User: The target is the ArnR1-like winged helix-turn-helix domain-containing protein from Candidatus Methanomassiliicoccus intestinalis: MPDSSLSELFGPTVDVLNYVYDHRNEEILKTRIQNDVLSTYVRLMEILDTLESKELIKIKKVYKKHIVSITQKGIKVVEKLREVSSLL

The starting design is an 89-residue minibinder: SEKEFKGYLRNGVEEIFEEMSNEEYDEFLRMFRKAFGTTEDVDKVMAGLSLGEWKELLEILRKVLKNDPELLRKVEKLLRALEAVMAAQ

Backbone model:
Amino acid sequence: MPDSSLSELFGPTVDVLNYVYDHRNEEILKTRIQNDVLSTYVRLMEILDTLESKELIKIKKVYKKHIVSITQKGIKVVEKLREVSSLL
Amino acid sequence: SEKEFKGYLRNGVEEIFEEMSNEEYDEFLRMFRKAFGTTEDVDKVMAGLSLGEWKELLEILRKVLKNDPELLRKVEKLLRALEAVMAAQ
Repeated sequence: MPDSSLSELFGPTVDVLNYVYDHRNEEILKTRIQNDVLSTYVRLMEILDTLESKELIKIKKVYKKHIVSITQKGIKVVEKLREVSSLL
Repeated sequence: SEKEFKGYLRNGVEEIFEEMSNEEYDEFLRMFRKAFGTTEDVDKVMAGLSLGEWKELLEILRKVLKNDPELLRKVEKLLRALEAVMAAQ
């Protein structure tokens, strides 16, 4: 099966959301996202702010860690974007 | 750009914080609050630091991590990058 990224269709904001979706069953550190996606720190922070403002993710600081999780709304959005992507 | 470089510094320091022991991190916070005269969260302060203030923060990290050679190496890498950028201005 081709390993098509949603980023090919929708760009880096969706790529980040898809990453958080794919890793939703584990603890997601903000620094891990930075290391795993091809985006600058500034651009990633803008993306995360956008996703949080739309309530697709939550960012919580626990002591010295920043933990990112996907919301139910975010899950629905990813799943619908994947449905759209599958028609292409 | 200076904004992208500060992002590099911020990501590097955030990784160091995650790897620090709780004792090292708590000591950093005590020294940071005293040196910067603030009760603000460190993440909020880092978002607004000048390059000179970044050097102060990294020097505090160097002091805290003097006996932690793996993390000390990471701090010194950031300091060398910062000194190179400051010298280029």

How does it sit on the target?

Reply: Every structure and binding outcome here is a computer prediction rather than a measurement. The binder's first helix lies against target K30, T31, Q34, N35, Y41 and V42. The following loop and second helix meet the target loop bearing Y63 and K64, while binder D41 and D43 form salt bridges with target K61.

User: Is the M20Y variant better, worse, or the same as the starting design for binding the target?

Reply: Worse, by prediction. Binder M20, in the loop after the first helix, hydrogen bonds to target K64 through its backbone. Tyrosine keeps that bond and adds no contact, so the contacts don't explain the decline.

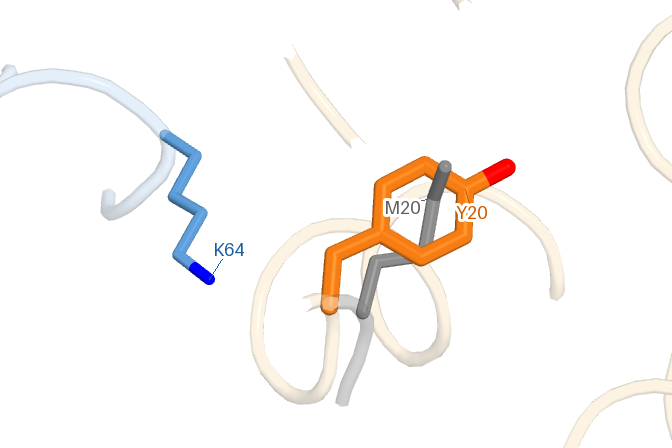
Binder M20Y beside target K64, with the old side chain gray, the new one orange and target residues blue. In every panel, a dashed line is a polar contact in that particular model; the discussion ignores those that don't recur across predictions.

User: How would binding shift if the binder took on E14D?

Reply: It would probably not shift, according to the model. In the first helix, E14 forms a salt bridge with target K30, and both hydrogen bonds to and rests against target Y41. The shorter aspartate only grazes them, and binder N11 loses its contact with Y41. Keeping the negative charge may be enough, but E14 stays.

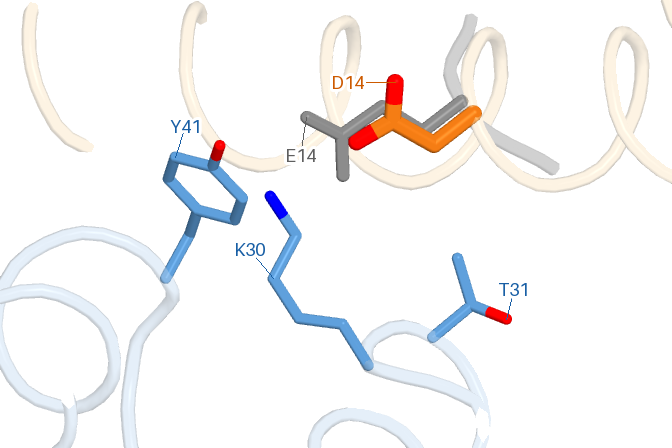
Binder E14D with target K30, T31 and Y41.

User: Does the variant with E14L and Y25L still hold onto the target as well as before?

Reply: No, it is predicted to hold on far less well. The mutations remove the acid facing target K30 and the second-helix ring lying against target Y63 and K64. The variant cannot be placed reliably, and either loss could be responsible.

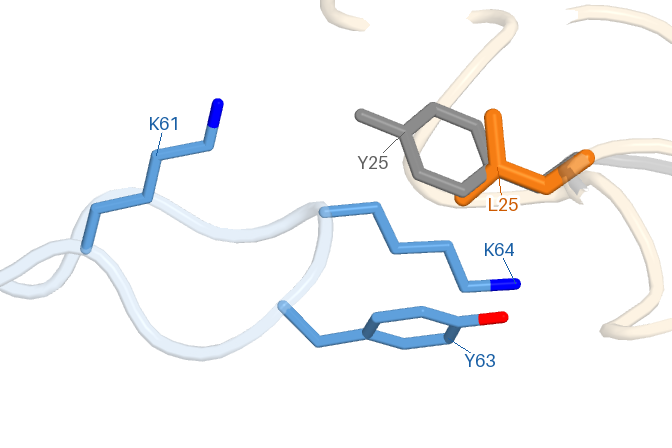
Binder Y25L laid onto the earlier design's pose, with target K61, Y63 and K64.

User: Is the E4D variant worth pursuing for binding?

Reply: Not for binding; the prediction is essentially unchanged. Either acid, early in the first helix, merely brushes target V42. Binder N11 again loses its packing with target Y41, at no apparent cost.

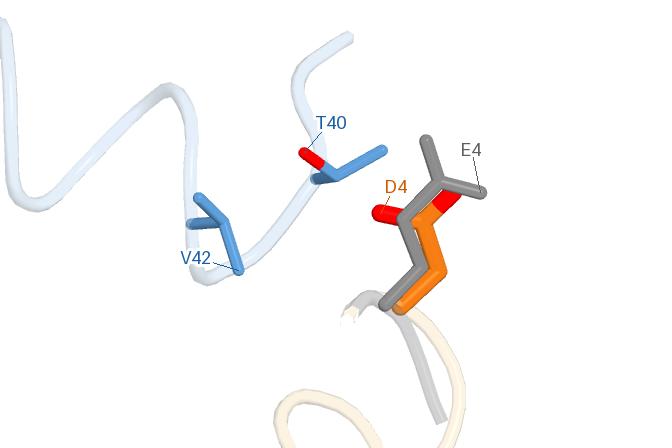
Binder E4D near target T40 and V42.

User: Is E18M with S21Q better, worse, or the same as the running best?

Reply: Far worse in the model. First-helix E18 sits against target T31 and hydrogen bonds to it, while S21 in the binder's loop skims target K64. Methionine is a poor hydrogen-bond partner, which may matter, but no dependable arrangement emerges and the mutations can't be separated.

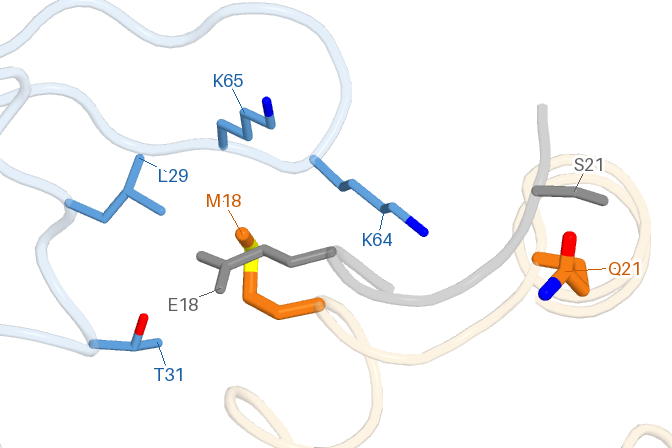
Binder E18M and S21Q with target L29, T31, K64 and K65.

User: How would binding shift with G37N and E56R?

Reply: It is predicted to strengthen. Neither binder position, 37 in a loop or 56 in the fourth helix, touches the target consistently before or after, and binder R10 loses its hydrogen bond to target Y41. The contacts leave the gain unexplained. Both mutations carry forward in the new running best.

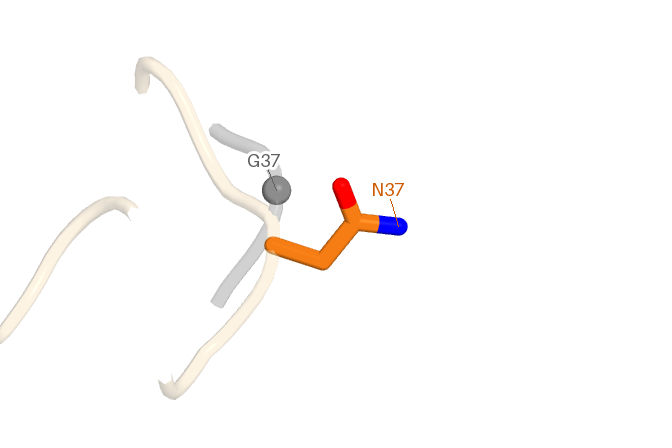
Binder G37N, with no target residue close enough to draw.

User: Does the F17P variant still hold on as well as before?

Reply: No, its modelled hold is far weaker, with no trustworthy placement. Binder F17 hardly touches target K64, so little direct contact is at stake. Proline lacks a backbone amide hydrogen and probably distorts the first helix between binder E14 and E18.

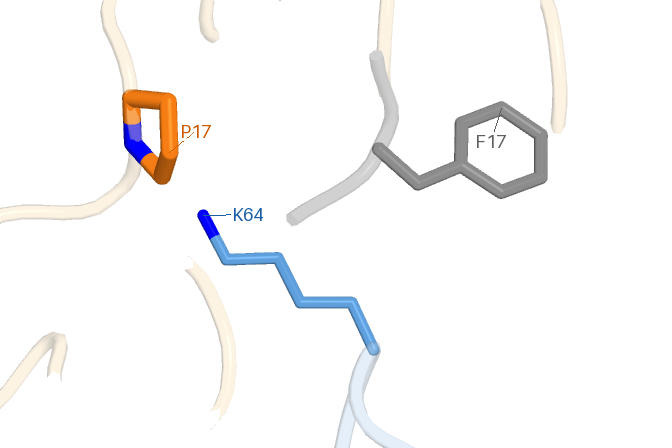
Binder F17P overlaid on the earlier design's pose, beside target K64.

User: Is E14L on its own worth pursuing?

Reply: No, it is expected to bind far worse. Leucine gives up the salt bridge to target K30 and the hydrogen bond to target Y41, and only skims target T31 and H66. Since aspartate is tolerated despite its faint contacts, negative charge seems to be what this position needs.

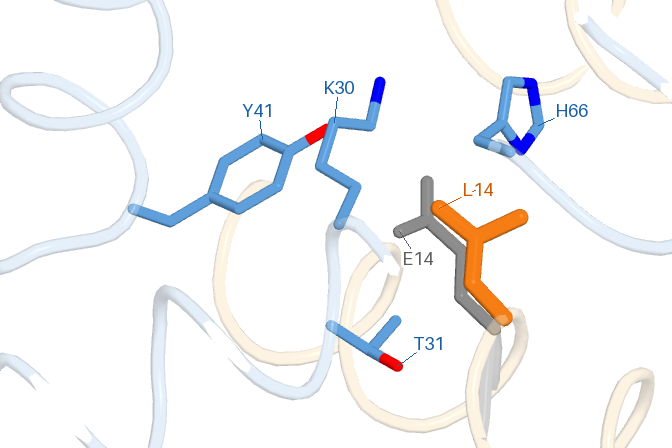
Binder E14L with target K30, T31, Y41 and H66.

User: Is Y25D with D26L better, worse, or the same as the running best?

Reply: Far worse, as computed. In the binder's second helix, Y25 lies against target Y63 and K64, and D26 hydrogen bonds to that same Y63. The variant's position is uncertain, but removing both the ring and its polar neighbor plausibly loosens the grip on this target loop.

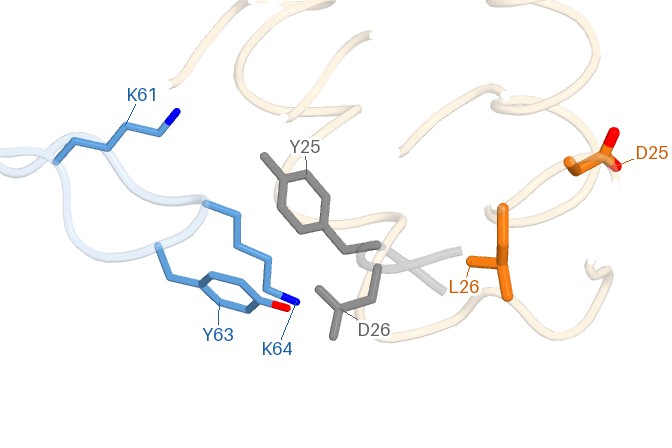
Binder Y25D and D26L laid onto the earlier design's pose, with target K61, Y63 and K64.

User: How would binding shift if the binder took on E15H and F17E?

Reply: It would likely weaken, the model suggests. In the first helix, H15 still rests on target T31 but hydrogen bonds to target Q34 instead of N35. Binder E17 gains a salt bridge to target K61 as binder D41 loses its own. Among other shifts, binder K3 leaves target V42, so the new contacts may simply come at the expense of old ones.

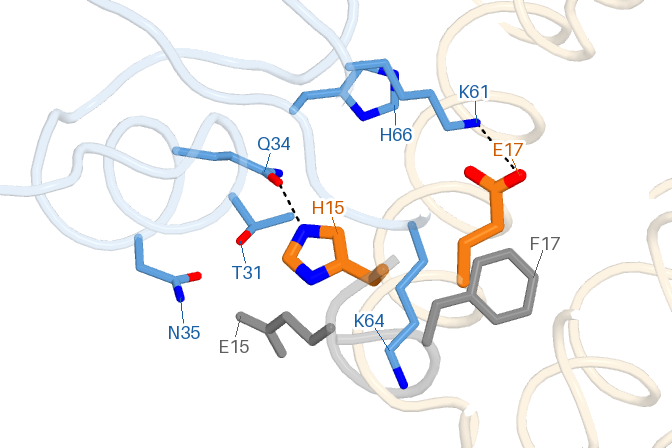
Binder E15H and F17E with target T31, Q34, N35, K61, K64 and H66.

User: Does the variant with K3M and N22W hold on as well as before?

Reply: No, its predicted hold is much weaker. First-helix M3 still contacts target V42. Second-helix W22 still meets target Y63 but loses the asparagine's hydrogen bond to target K64, which now bonds to the backbone of binder F17 and E18. The cost could lie in that rearrangement or in the lost charge at binder position 3.

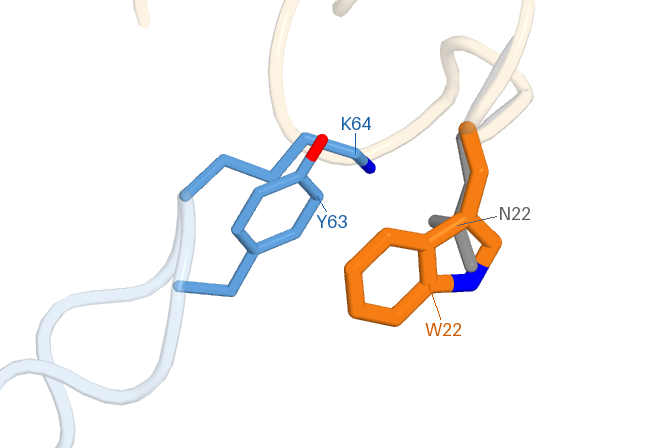
Binder N22W with target Y63 and K64.

User: Is F17W with D43Y worth pursuing for binding?

Reply: No, computed binding is far worse, and the complex has no reliable arrangement. Binder F17 only brushes target K64, whereas D43, in the third helix, forms a salt bridge with target K61 and a hydrogen bond with target H66. Losing that acid is a plausible cause, though this pair doesn't isolate it.

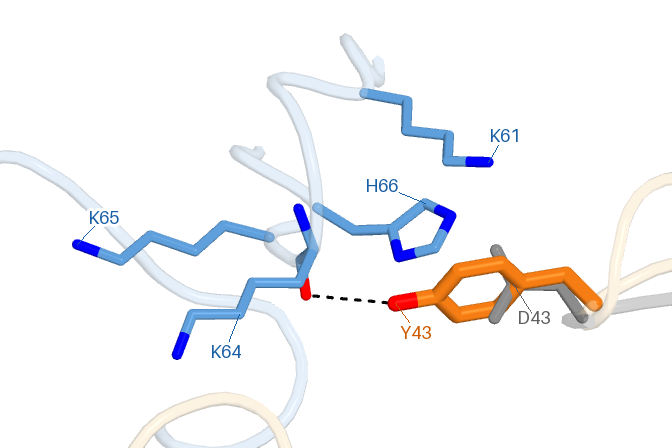
Binder D43Y with target K61, K64, K65 and H66.

User: Is R10N with Y25R better, worse, or the same as the running best?

Reply: Far worse, by prediction. Binder R10 leans on target Y41, and binder Y25 on target Y63 and K64; their replacements can't be placed with confidence. Arginine near the target's lysines may be repelled. Leucine, aspartate and arginine at position 25 all accompany large drops, but always alongside another mutation.

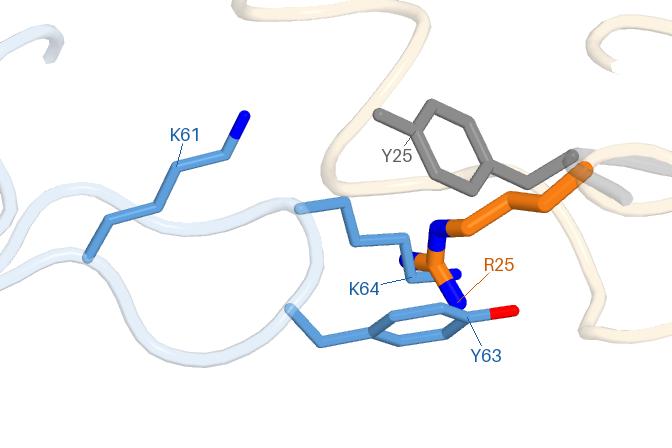
Binder Y25R overlaid on the earlier design's pose, with target K61, Y63 and K64.

User: How would binding shift with E14P?

Reply: It is expected to weaken sharply, with no clear bound position. Proline removes the acid that bonds to target K30 and Y41, as leucine does, and may also kink the binder's first helix.

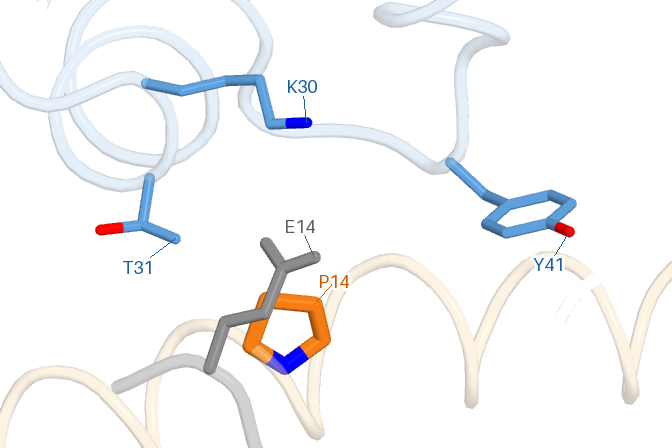
Binder E14P with target K30, T31 and Y41.

User: Does the N11Y variant still hold onto the target as well as before?

Reply: Yes, and even better in the model. First-helix N11 rests against target Q34 and Y41. Tyrosine keeps both contacts, reaches target T31 and hydrogen bonds to target N35, so a large ring with a polar tip seems to suit this partly polar surface. Binder K3 gains a salt bridge to target E46, and binder E4 engages target T40 and V42. Binder R10 lets go of Y41, and binder E15 of N35. N11Y joins the running best.

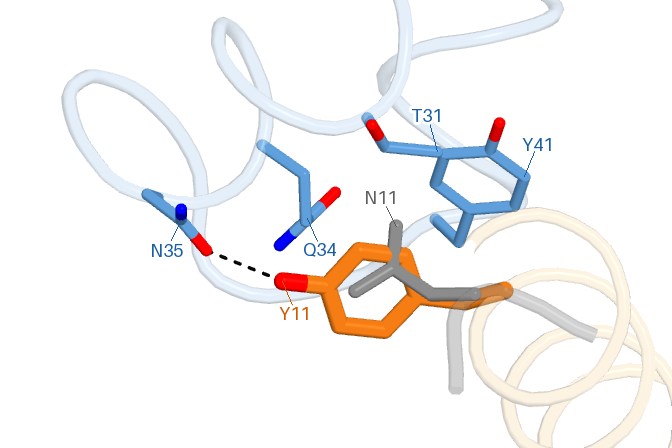
Binder N11Y with target T31, Q34, N35 and Y41.

User: Is the E70K variant worth pursuing?

Reply: Not for binding, which is predicted to stay about the same. This fifth-helix position has no lasting target contact with either charge, so the mutation is left behind.

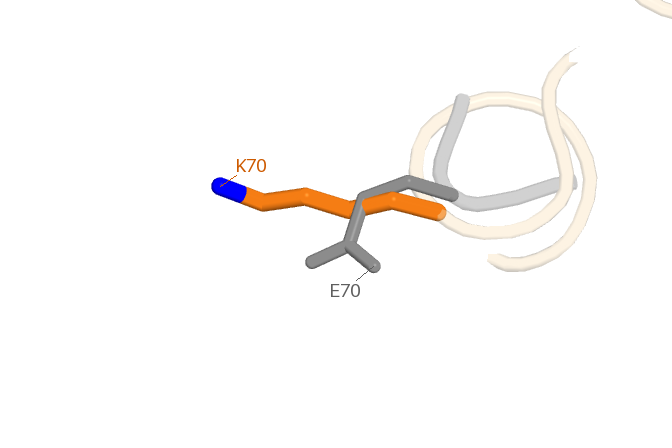
Binder E70K, with no target residue near enough to show.

User: Is R10I with E18W better, worse, or the same as the running best?

Reply: Far worse, as modelled, and without a dependable placement. Isoleucine removes a positive charge close to target K30, but binder R10 also lies against target M45. Tryptophan replaces the acid bonded to target T31. Both variants that alter binder E18 fare badly, which suggests it matters, though neither changes it alone.

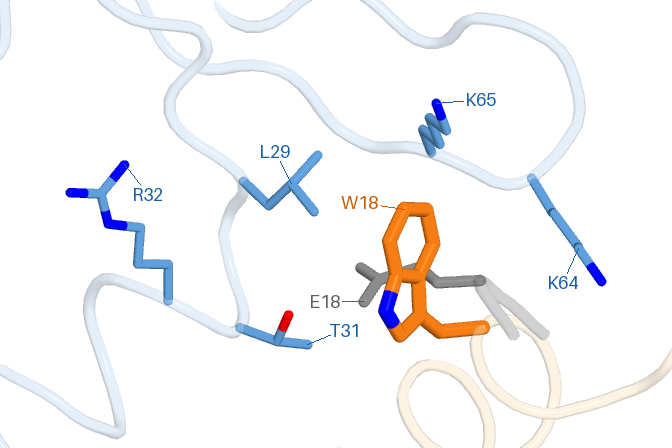
Binder E18W with target L29, T31, R32, K64 and K65.

User: How would binding shift if the binder took on E15V and F17W?

Reply: It would probably strengthen, by prediction. Binder V15 keeps the glutamate's packing against target T31, and the hydrogen bond to target N35 is already gone. Where binder F17 only grazes target K64, the larger W17 settles against target H66, as does binder E14. Binder Y25 and D26 gain contacts with target Y63, while binder D41 loses its salt bridge to target K61.

Both mutations are kept, and neither can take sole credit. Tryptophan's fit here does point to D43Y as the likelier problem in the earlier pairing.

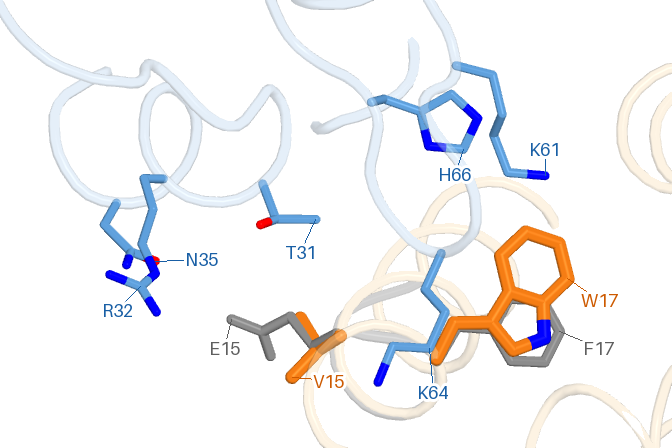
Binder E15V and F17W with target T31, R32, N35, K61, K64 and H66.

User: Which design is best overall?

Reply: The one carrying N11Y, E15V, F17W, G37N and E56R. It is predicted to bind far better than the start, with a confidently modelled interface. Its sequence is: SEKEFKGYLRYGVEVIWEEMSNEEYDEFLRMFRKAFNTTEDVDKVMAGLSLGEWKRLLEILRKVLKNDPELLRKVEKLLRALEAVMAAQ

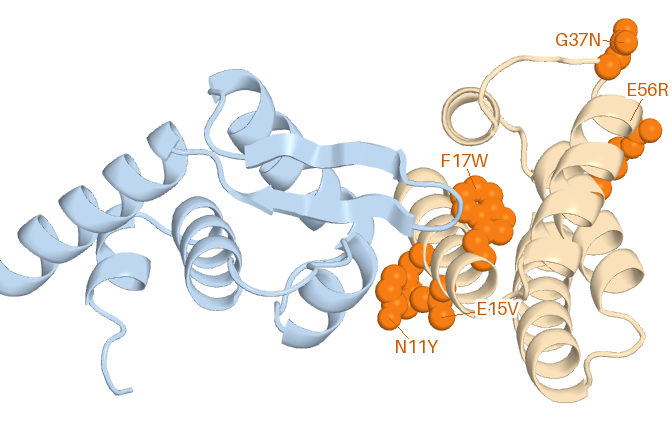
The final complex, with the target pale blue, the binder pale orange and side chains that differ from the start as orange spheres.

User: What does this target want from a binder?

Reply: Along the first helix, the predictions most clearly favor an acid at binder position 14, facing target K30, and tyrosine at 11, spanning target T31, Q34, N35 and Y41. Single mutations support both. They also favor valine at 15 together with tryptophan at 17, against target T31 and H66 respectively.

Evidence from paired mutations is less direct, but favors keeping binder E18 for its hydrogen bond to target T31, and binder D43 for target K61 and H66. Target Y63 and K64 appear best served by the binder's aromatic Y25 with polar N22 and D26 nearby. Binder N37 and R56 help as a pair, for reasons the contacts don't reveal.

The predictions argue against proline in the first helix, an uncharged residue at 14 and tyrosine at 20. Bulky replacements at 18, 22 and 43 also warrant caution. Larger rings seem most useful where they add contact while leaving the binder's key polar interactions in place.